The starting design was an 85-residue minibinder that lay with its first two helices against a largely helical surface of an HD family phosphohydrolase from Clostridiaceae.

Target sequence: MPLKLESKVNFMLYRIKQFFRGIFVCVPPESGILIKRYLNKKEYDLFMKLPPYERAHALNTAFTVQGFGDIDNKEIIVKAALLHDIGKVGSGIGIFGKSILVLTDKFFPDFSHKLSQKIDMFKIYYKHPEIGAKLLESIGTDKKVILLVENHHSNKYIKGIEYLKKADSLN

Starting binder sequence: SFNNPEGREFLKDAMKQQVEEAVEEYKEALKELGLEGNVEEKVKEFRRLVLKEMREFLREQLKNDPSLLEFIDKVFDKELAKVDQ

This is the structural model for those sequences.
């Protein structure tokens, strides 16, 4: 096997191992119960396409909402917390590190390629509430959840959004 | 714990997804490097390598959960048998 191919294979294996390390470190043992209680099959399939660190963030946000006292529509807000970053599914991690591989290679001098990857990441990062809302609408998710997801970075008031924003900021 | 039907399915789906995305990445690497001869056999050998490496890694990660480890081992047995057919 050529040395350049062997280096790429070794990086692919390393990334897979880091993916599973992230799952076992960042996902509490009770996460399967939380996911089962709040997500239907289509929502679960989307959630599982999130990058591991985003899944851990979503789960911790949902656990934080559960830890708040009595609040109206708590179950809707918990579900919204699980799904609030779902628009990041397309952030290049659904492509499993093609963008990350290119960025890693660009710690060596390859300037023009860096800019195109960086711009794409910026676009998804700032647009993910809209992207997530559209994904959830396409699979029939509850409209109250969709509104919370769509607006979790906006100034628009949706009933209960203050709890989602607080839990998000704490994680 | 992942040792419930949902956790087992999660890990199985995650394993299969990682393998297939690594295979696609490997195909692109072969094309980028001009190594497009015998692609099917190269991909078959790469899939076997990934499955074996993931199995060894997951055995270590799950060593304290023997029933979940048994489930995952059976998933790898099936996937490796498919490659060897």
């Amino acid at each position: 096997m050529p040395l350049k191919l062997e280096s790429k294979v070794n990086f692919m294996l390393y990334r897979i191992k880091q993916f599973f390390r992230g799952i076992f470190v960042c996902v509490p043992p009770e996460s399967g119960i939380l996911i089962k209680r709040y997500l239907n099959k289509k929502e679960y399939d989307l959630f599982m396409k999130l990058p591991p660190y985003e899944r851990a963030h979503a789960l911790n946000t949902a656990f934080t909402v559960q830890g708040f006292g009595d609040i109206d529509n708590k179950e809707i807000i918990v579900k919204a917390a699980l799904l609030h970053d779902i628009g990041k599914v397309g952030s290049g991690i659904g492509i499993f590190g093609k963008s990350i591989l290119v960025l890693t290679d660009k710690f060596f001098p390859d300037f023009s390629h860096k800019l195109s990857q960086k711009i794409d990441m910026f676009k998804i990062y700032y647009k993910h509430p809209e992207i997530g809302a559209k994904l959830l609408e396409s699979i029939g998710t509850d409209k109250k959840v969709i509104l919370l997801v769509e607006n979790h970075h906006s100034n628009k008031y949706i009933k209960g959004i203050e709890y989602l924003k607080k839990a998000d900021s704490l994680n | 714990s992942f040792n419930n039907p949902e956790g087992r399915e999660f890990l199985k789906d995650a394993m299969k997804q990682q393998v297939e995305e690594a295979v696609e990445e490997y195909k692109e690497a072969l094309k980028e490097l001009g190594l497009e001869g015998n692609v099917e056999e190269k991909v078959k050998e790469f899939r076997r390598l990934v499955l074996k490496e993931m199995r060894e890694f997951l055995r270590e990660q799950l060593k304290n959960d023997p029933s979940l480890l048994e489930f995952i081992d059976k998933v790898f047995d099936k996937e490796l048998a498919k490659v060897d057919q």

Every effect reported here, like every structure, was computed rather than measured. The binder covered a hydrophobic strip running from target Leu5 through Met12 and Ile16 to Phe20 and Phe24. Along its edges, binder Glu25, Glu32 and Glu53 formed salt bridges with target Arg15, Lys8 and Lys17, respectively. Each trial introduced replacements into the best binder so far, termed the reference, and was judged against it.

Trial 1 changed Gln18 to Tyr and Ala29 to Tyr in the first helix. Gln18 had rested on target Ile16, Phe19 and Phe20, while Ala29 grazed target Leu5, Lys8 and Met12. The pair was predicted to be severely damaging. No reliable binding arrangement emerged, possibly because the bulky rings could not fit between the helices.

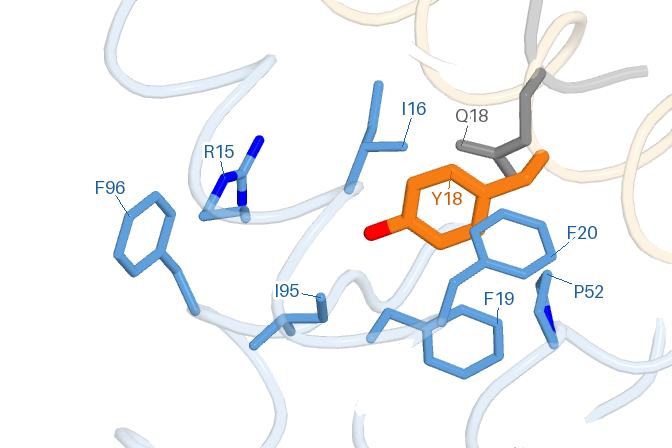
Gln18 to Tyr, with the old side chain in gray, the new in orange, and target residues including Ile16, Phe19 and Phe20 in blue. Here and below, any dashes link polar atoms that lie close in one sampled model; only those that persist from model to model count as bonds in the text.

Trial 2 combined Glu25 to Val, Glu53 to Ala and Leu62 to Trp. The glutamates had paired with target Arg15 and Lys17, and the leucine had touched target Phe24. Affinity was expected to be greatly reduced. The binder could not be placed with confidence, and removing charge pairs from both helices was one plausible cause.

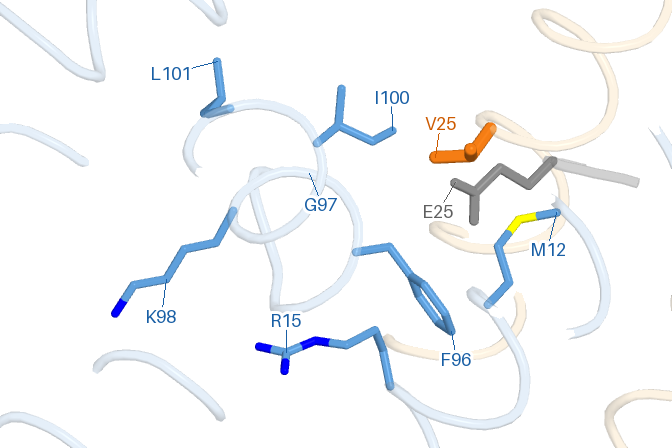
Glu25 to Val, shown with target residues including Met12 and Arg15.

In trial 3, Glu25 to Tyr altered the partner of target Met12 and Arg15, while Phe57 to Val altered a second-helix residue lying against target Lys17, Phe20 and Arg21. These replacements were predicted to be damaging. The complex became uncertain, perhaps through loss of the acid, the broad phenyl surface, or both.

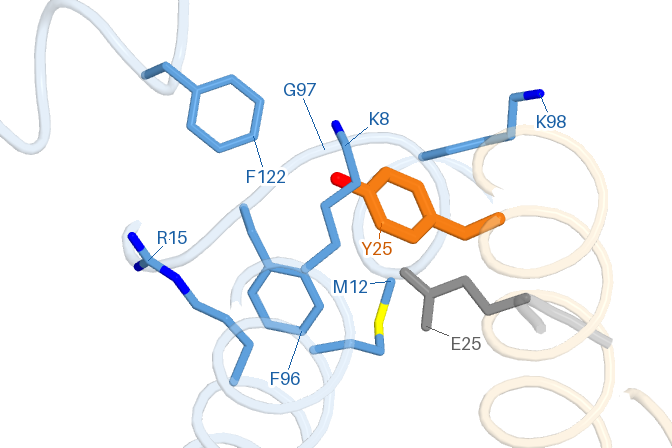
Glu25 to Tyr, with target Lys8, Met12 and Arg15 among the residues drawn.

Trial 4 introduced Leu11 to Tyr, Glu21 to Gln and Phe57 to Leu. Leu11 had contacted target Phe24, Glu21 had no lasting partner, and Phe57 had adjoined target Phe20. The combination was expected to reduce affinity, and it gave no dependable structure from which to assign a cause.

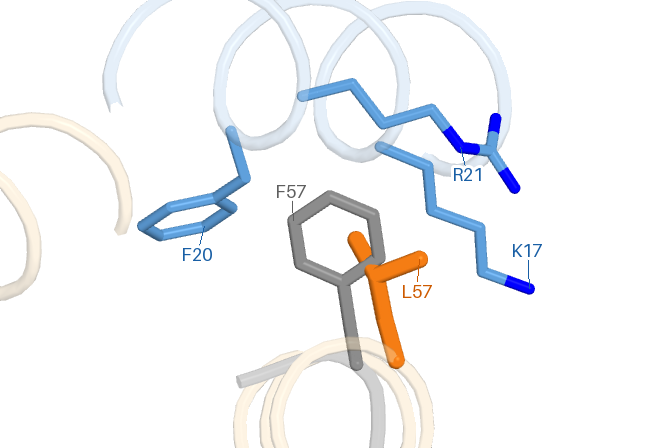
Phe57 to Leu beside target Lys17, Phe20 and Arg21.

Trial 5 changed Phe57 to Met and Leu62 to Ile, where the second helix met the target between Lys17 and Phe24. Both together were predicted to be tolerated, with essentially no change, and the reference was kept. Met57 lay against target Leu13, Ile16 and Lys17, and Ile62 retained target Phe24. Binder Asp13 gained a hydrogen bond to target Tyr44 while binder Glu53 lost its salt bridge, suggesting that gains and losses balanced.

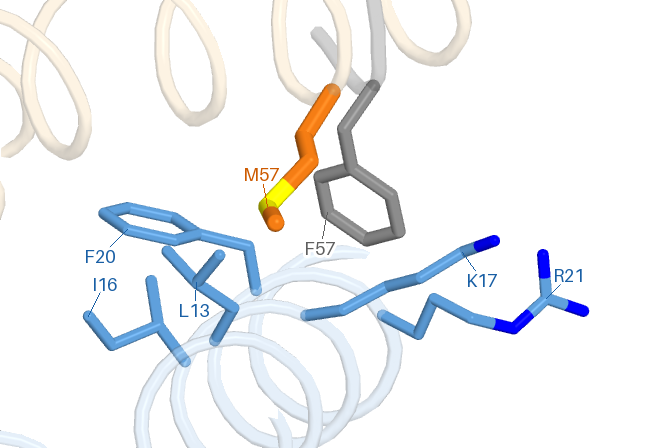
Phe57 to Met among target Leu13, Ile16, Lys17, Phe20 and Arg21.

Near the binder's amino terminus, trial 6 changed Phe2 to Met, Phe10 to Ile and Leu11 to Met. Between them, the original residues had covered target Ile23, Phe24, Val27 and Arg55. Reduced affinity was expected. The binding mode was unresolved, conceivably because the aliphatic chains covered this patch less fully than the rings had.

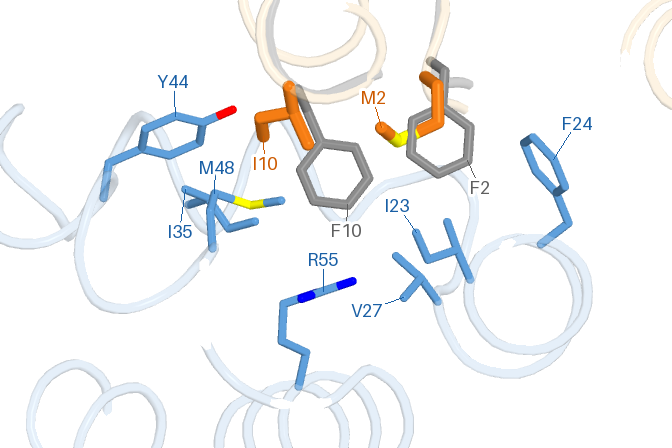
Phe10 to Ile and Phe2 to Met, superimposed on the reference pose near target Ile23, Phe24, Val27 and Arg55.

Trial 7 paired Leu35 to Phe, at a loop position touching target Pro2 and Leu5, with Phe57 to Leu, opposite target Phe20. The variant was predicted to be damaging and had no trustworthy placement. A branched chain may suit position 57 less well than phenylalanine or flexible methionine, although none was tested alone.

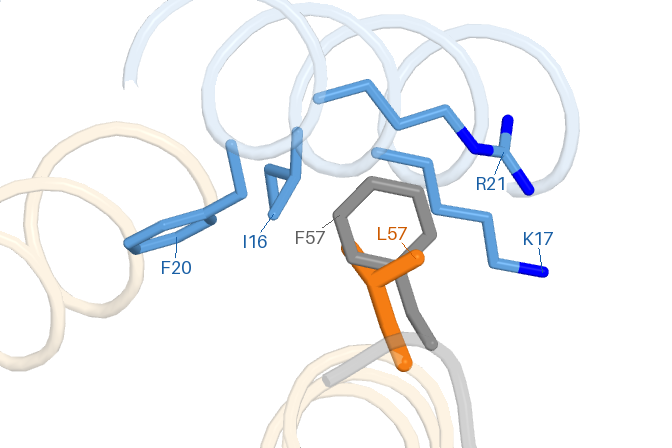
Phe57 to Leu with target Ile16, Lys17, Phe20 and Arg21.

Trial 8 comprised Phe2 to Tyr, Glu21 to Gln and Leu35 to Phe. Phe2 had sat on target Ile23, Phe24 and Val27, and Leu35 on target Pro2 and Leu5, whereas Glu21 lacked a stable contact. This set was expected to reduce affinity. Its contacts could not be established, but a hydroxyl on a nonpolar patch or extra bulk in the loop might have been responsible.

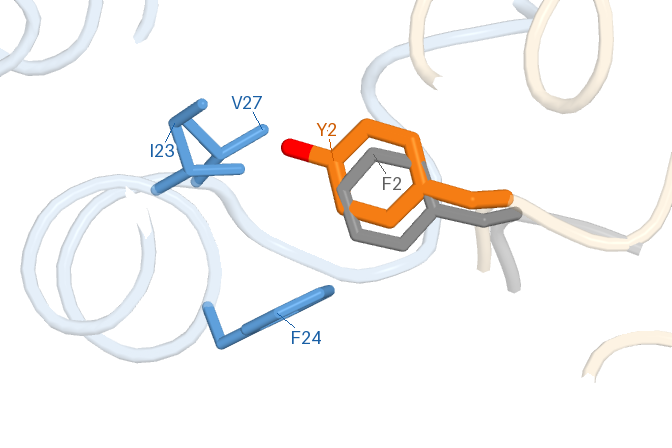
Phe2 to Tyr, overlaid on the reference pose beside target Ile23, Phe24 and Val27.

In trial 9, Leu33 to Arg accompanied Phe57 to Gln. The leucine had leaned on target Lys4, Leu5 and Lys8, and the phenylalanine on target Lys17, Phe20 and Arg21. The predicted effect was damaging. No convincing complex formed in the calculation; arginine may have been repelled by the nearby lysines, and glutamine offered less hydrophobic surface.

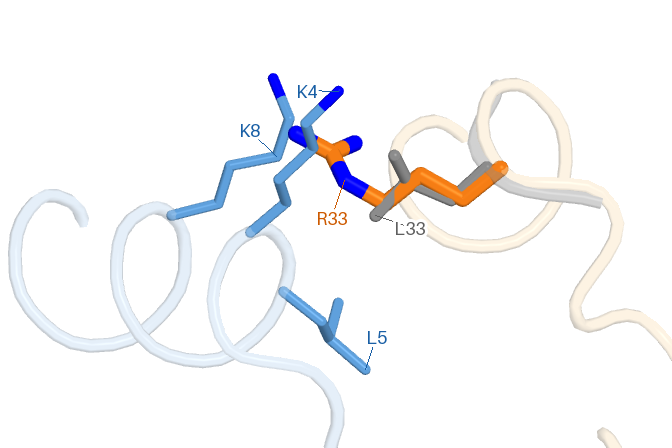
Leu33 to Arg, placed on the reference pose with target Lys4, Leu5 and Lys8.

Trial 10 changed Met15 to Ser and Phe46 to Tyr. Met15 had only brushed target Phe20, while Phe46 had pressed against target Val9 and Met12. A large reduction in affinity was expected. The binder's position was indeterminate, though burying a hydroxyl against nonpolar side chains could have been costly.

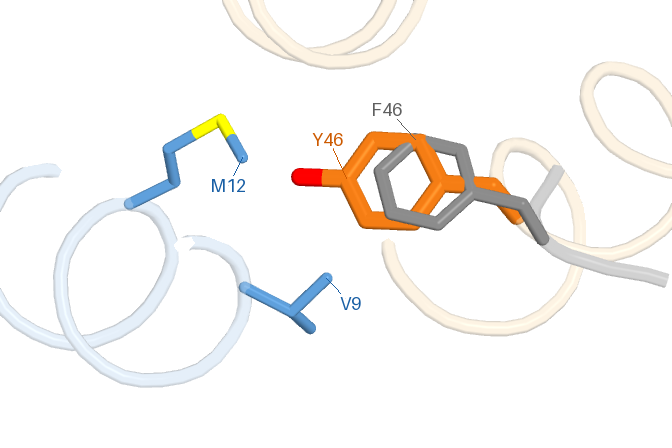
Phe46 to Tyr opposite target Val9 and Met12.

Trial 11 combined Met15 to Ile, at the margin of target Phe20, with Gln61 to Met, where glutamine had touched target Phe24. The pair was predicted to be advantageous and was carried forward in a new reference. Ile15 now packed against target Phe20, and Met61 spanned target Phe20, Arg21 and Phe24, although binder Phe2 lost target Val27. Fuller nonpolar coverage of the target's rings probably helped, but neither replacement could be credited alone.

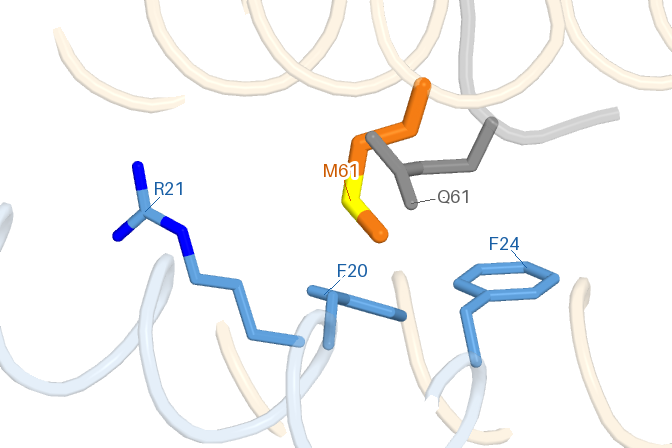
Gln61 to Met with target Phe20, Arg21 and Phe24.

Trial 12 introduced Phe2 to Trp, Ala14 to Asp and Leu33 to Glu. In the reference, Phe2 touched target Phe24, Ala14 met target Phe19 and Phe20, and Leu33 lay along target Lys4, Leu5 and Lys8. The combination was expected to enhance affinity greatly and became the reference. Trp2 extended over target Ile23, Phe24, Val27 and Pro29. Asp14 kept its aromatic neighbors and formed a salt bridge with target Arg55, while Glu33 paired with target Lys8. The larger ring and complementary charges together appeared to outweigh the loss of some packing on target Leu5 and Phe20.

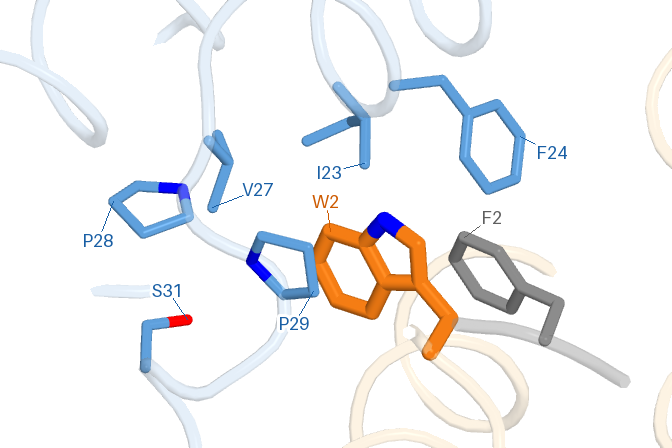
Phe2 to Trp with target residues including Ile23, Phe24, Val27 and Pro29.

Trial 13 changed Asp14 to Glu and Glu33 to Ile, the respective partners of target Arg55 and Lys8. It was predicted to be strongly damaging. Glu14 preserved the salt bridge and reached target Met48, but binder Phe10 lost target Arg55, and Ile33 scarcely reached target Pro2 and Leu5. The missing charge pair at position 33 was a likely contributor, although the longer acid at 14 may also have disturbed its surroundings.

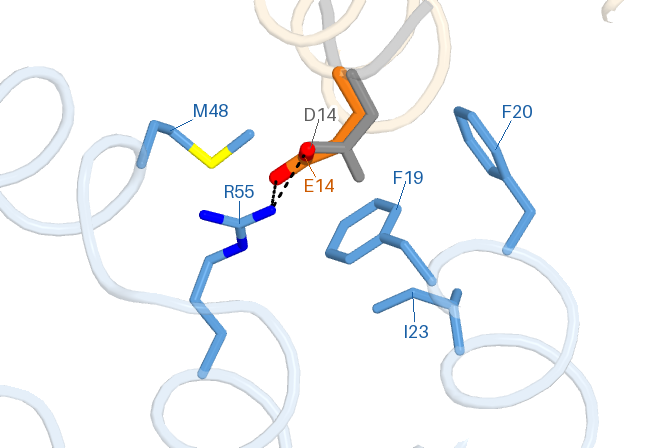
Asp14 to Glu among target Phe19, Phe20, Ile23, Met48 and Arg55.

Trial 14 made the adjacent replacements Gln17 to Glu and Gln18 to His. Gln17 had hydrogen-bonded to the backbone of target Met48, and Gln18 had contacted target Ile16, Phe19 and Phe20. The changes were expected to reduce affinity. His18 kept those neighbors and added target Pro52, whereas Glu17 lost the hydrogen bond, plausibly because a carboxylate cannot donate one to a backbone carbonyl.

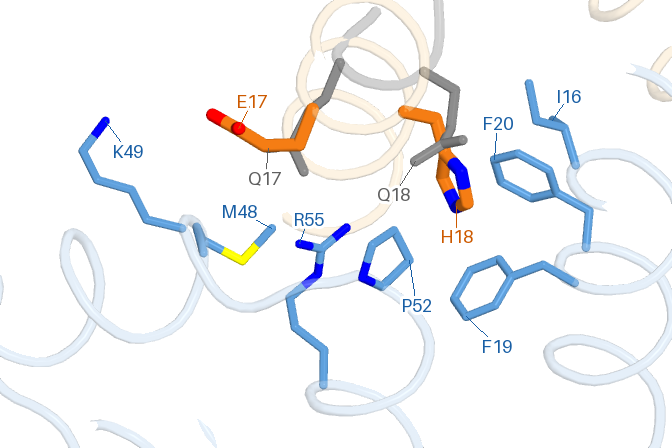
Gln18 to His and Gln17 to Glu, with target residues including Phe19, Phe20, Met48 and Pro52.

In trial 15, Gly7 to Asn and Ala29 to Glu enlarged two small residues, the first without a regular partner and the second skimming target Leu5, Lys8 and Met12. They were predicted to be tolerated without benefit and were not retained. Asn7 hydrogen-bonded to the backbone of target Gly32, and Glu29 paired with target Lys8. Binder Glu33 lost its bridge to that lysine, however, so the new acid seemed merely to take over an existing interaction.

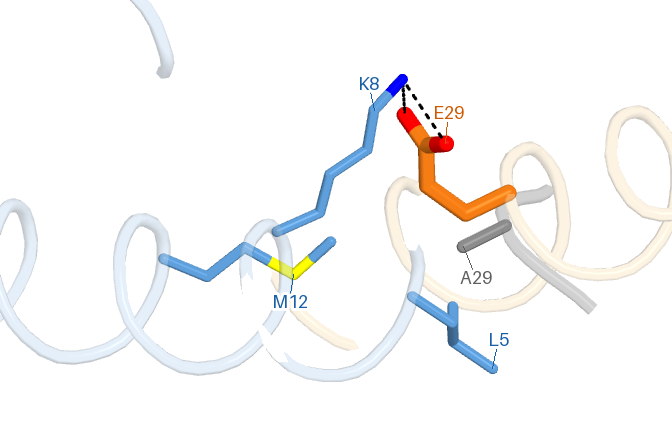
Ala29 to Glu beside target Leu5, Lys8 and Met12.

Trial 16 comprised Trp2 to Ile, Ile15 to Phe and Leu49 to Lys. Trp2 had covered the patch around target Val27, Ile15 had met target Phe20, and Leu49 had lightly contacted target Val9 and Leu13. Predicted affinity was sharply reduced. With no credible arrangement to inspect, loss of the indole, crowding at position 15 and added positive charge all remained possible causes.

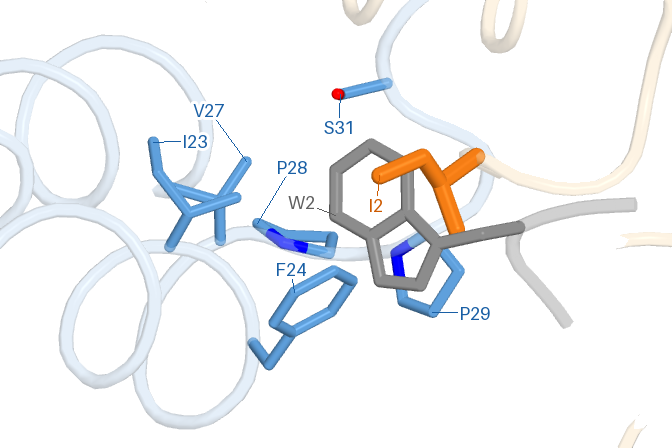
Trp2 to Ile, superimposed on the reference pose near target Ile23, Phe24, Val27 and Pro29.

Trial 17 changed Gln17 to Met, Glu25 to Pro and Glu33 to Lys, whose polar partners on the target had been the Met48 backbone, Arg15 and Lys8, respectively. The set was predicted to be highly damaging. Met17 rested on target Met48 and Lys49 without the hydrogen bond, while Pro25 and Lys33 made only glancing contact. Loss of the salt bridges probably mattered, and proline may also have strained the helix.

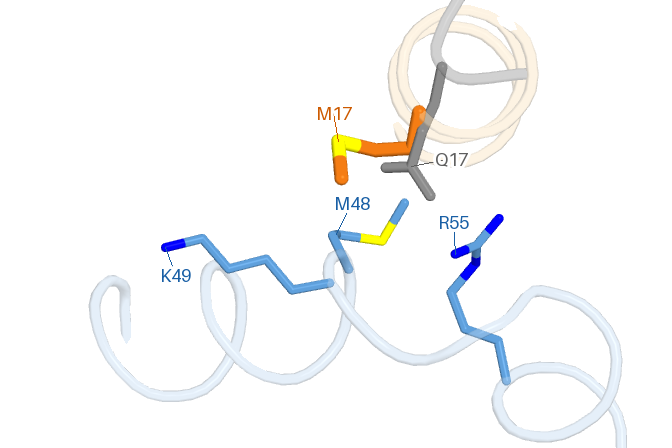
Gln17 to Met with target Met48, Lys49 and Arg55.

The best design overall was that of trial 12, which carried Phe2 to Trp, Ala14 to Asp, Met15 to Ile, Leu33 to Glu and Gln61 to Met. Together these were expected to enhance affinity greatly over the start.

Final binder sequence: SWNNPEGREFLKDDIKQQVEEAVEEYKEALKEEGLEGNVEEKVKEFRRLVLKEMREFLREMLKNDPSLLEFIDKVFDKELAKVDQ

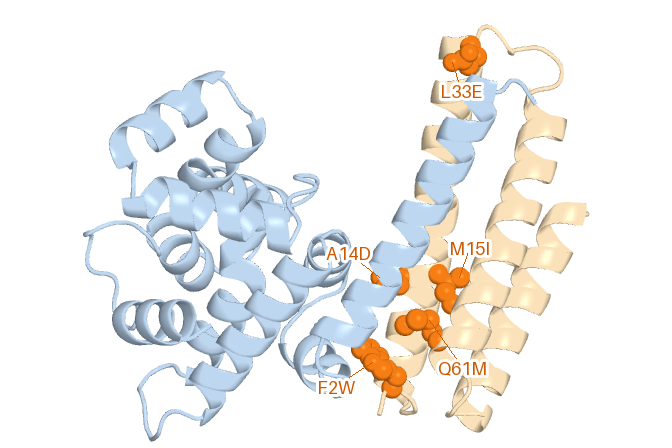
The whole final complex, with the target in pale blue, the binder in pale orange and side chains differing from the start as orange spheres.

The predictions favored a binder that covered the target's hydrophobic strip and met its flanking positive charges with acids, although the preference at each position was inferred from grouped replacements. Nonpolar coverage came from a large aromatic residue at binder position 2, phenylalanine at 10, 46 and 57, and aliphatic chains such as Ile15 and Met61 around target Phe20 and Phe24; methionine was also tolerated at 57. The favored polar residues were Asp14, Glu25 and Glu33, facing target Arg55, Arg15 and Lys8, and an amide at 17 for the target Met48 backbone. The predictions disfavored combinations that put aliphatic residues or tyrosine at 2, rings at 18 or 35, a hydroxyl at 46, or branched or polar chains at 57, as well as those that removed the acids at 25 and 33 or set a positive charge beside target Lys4 and Lys8.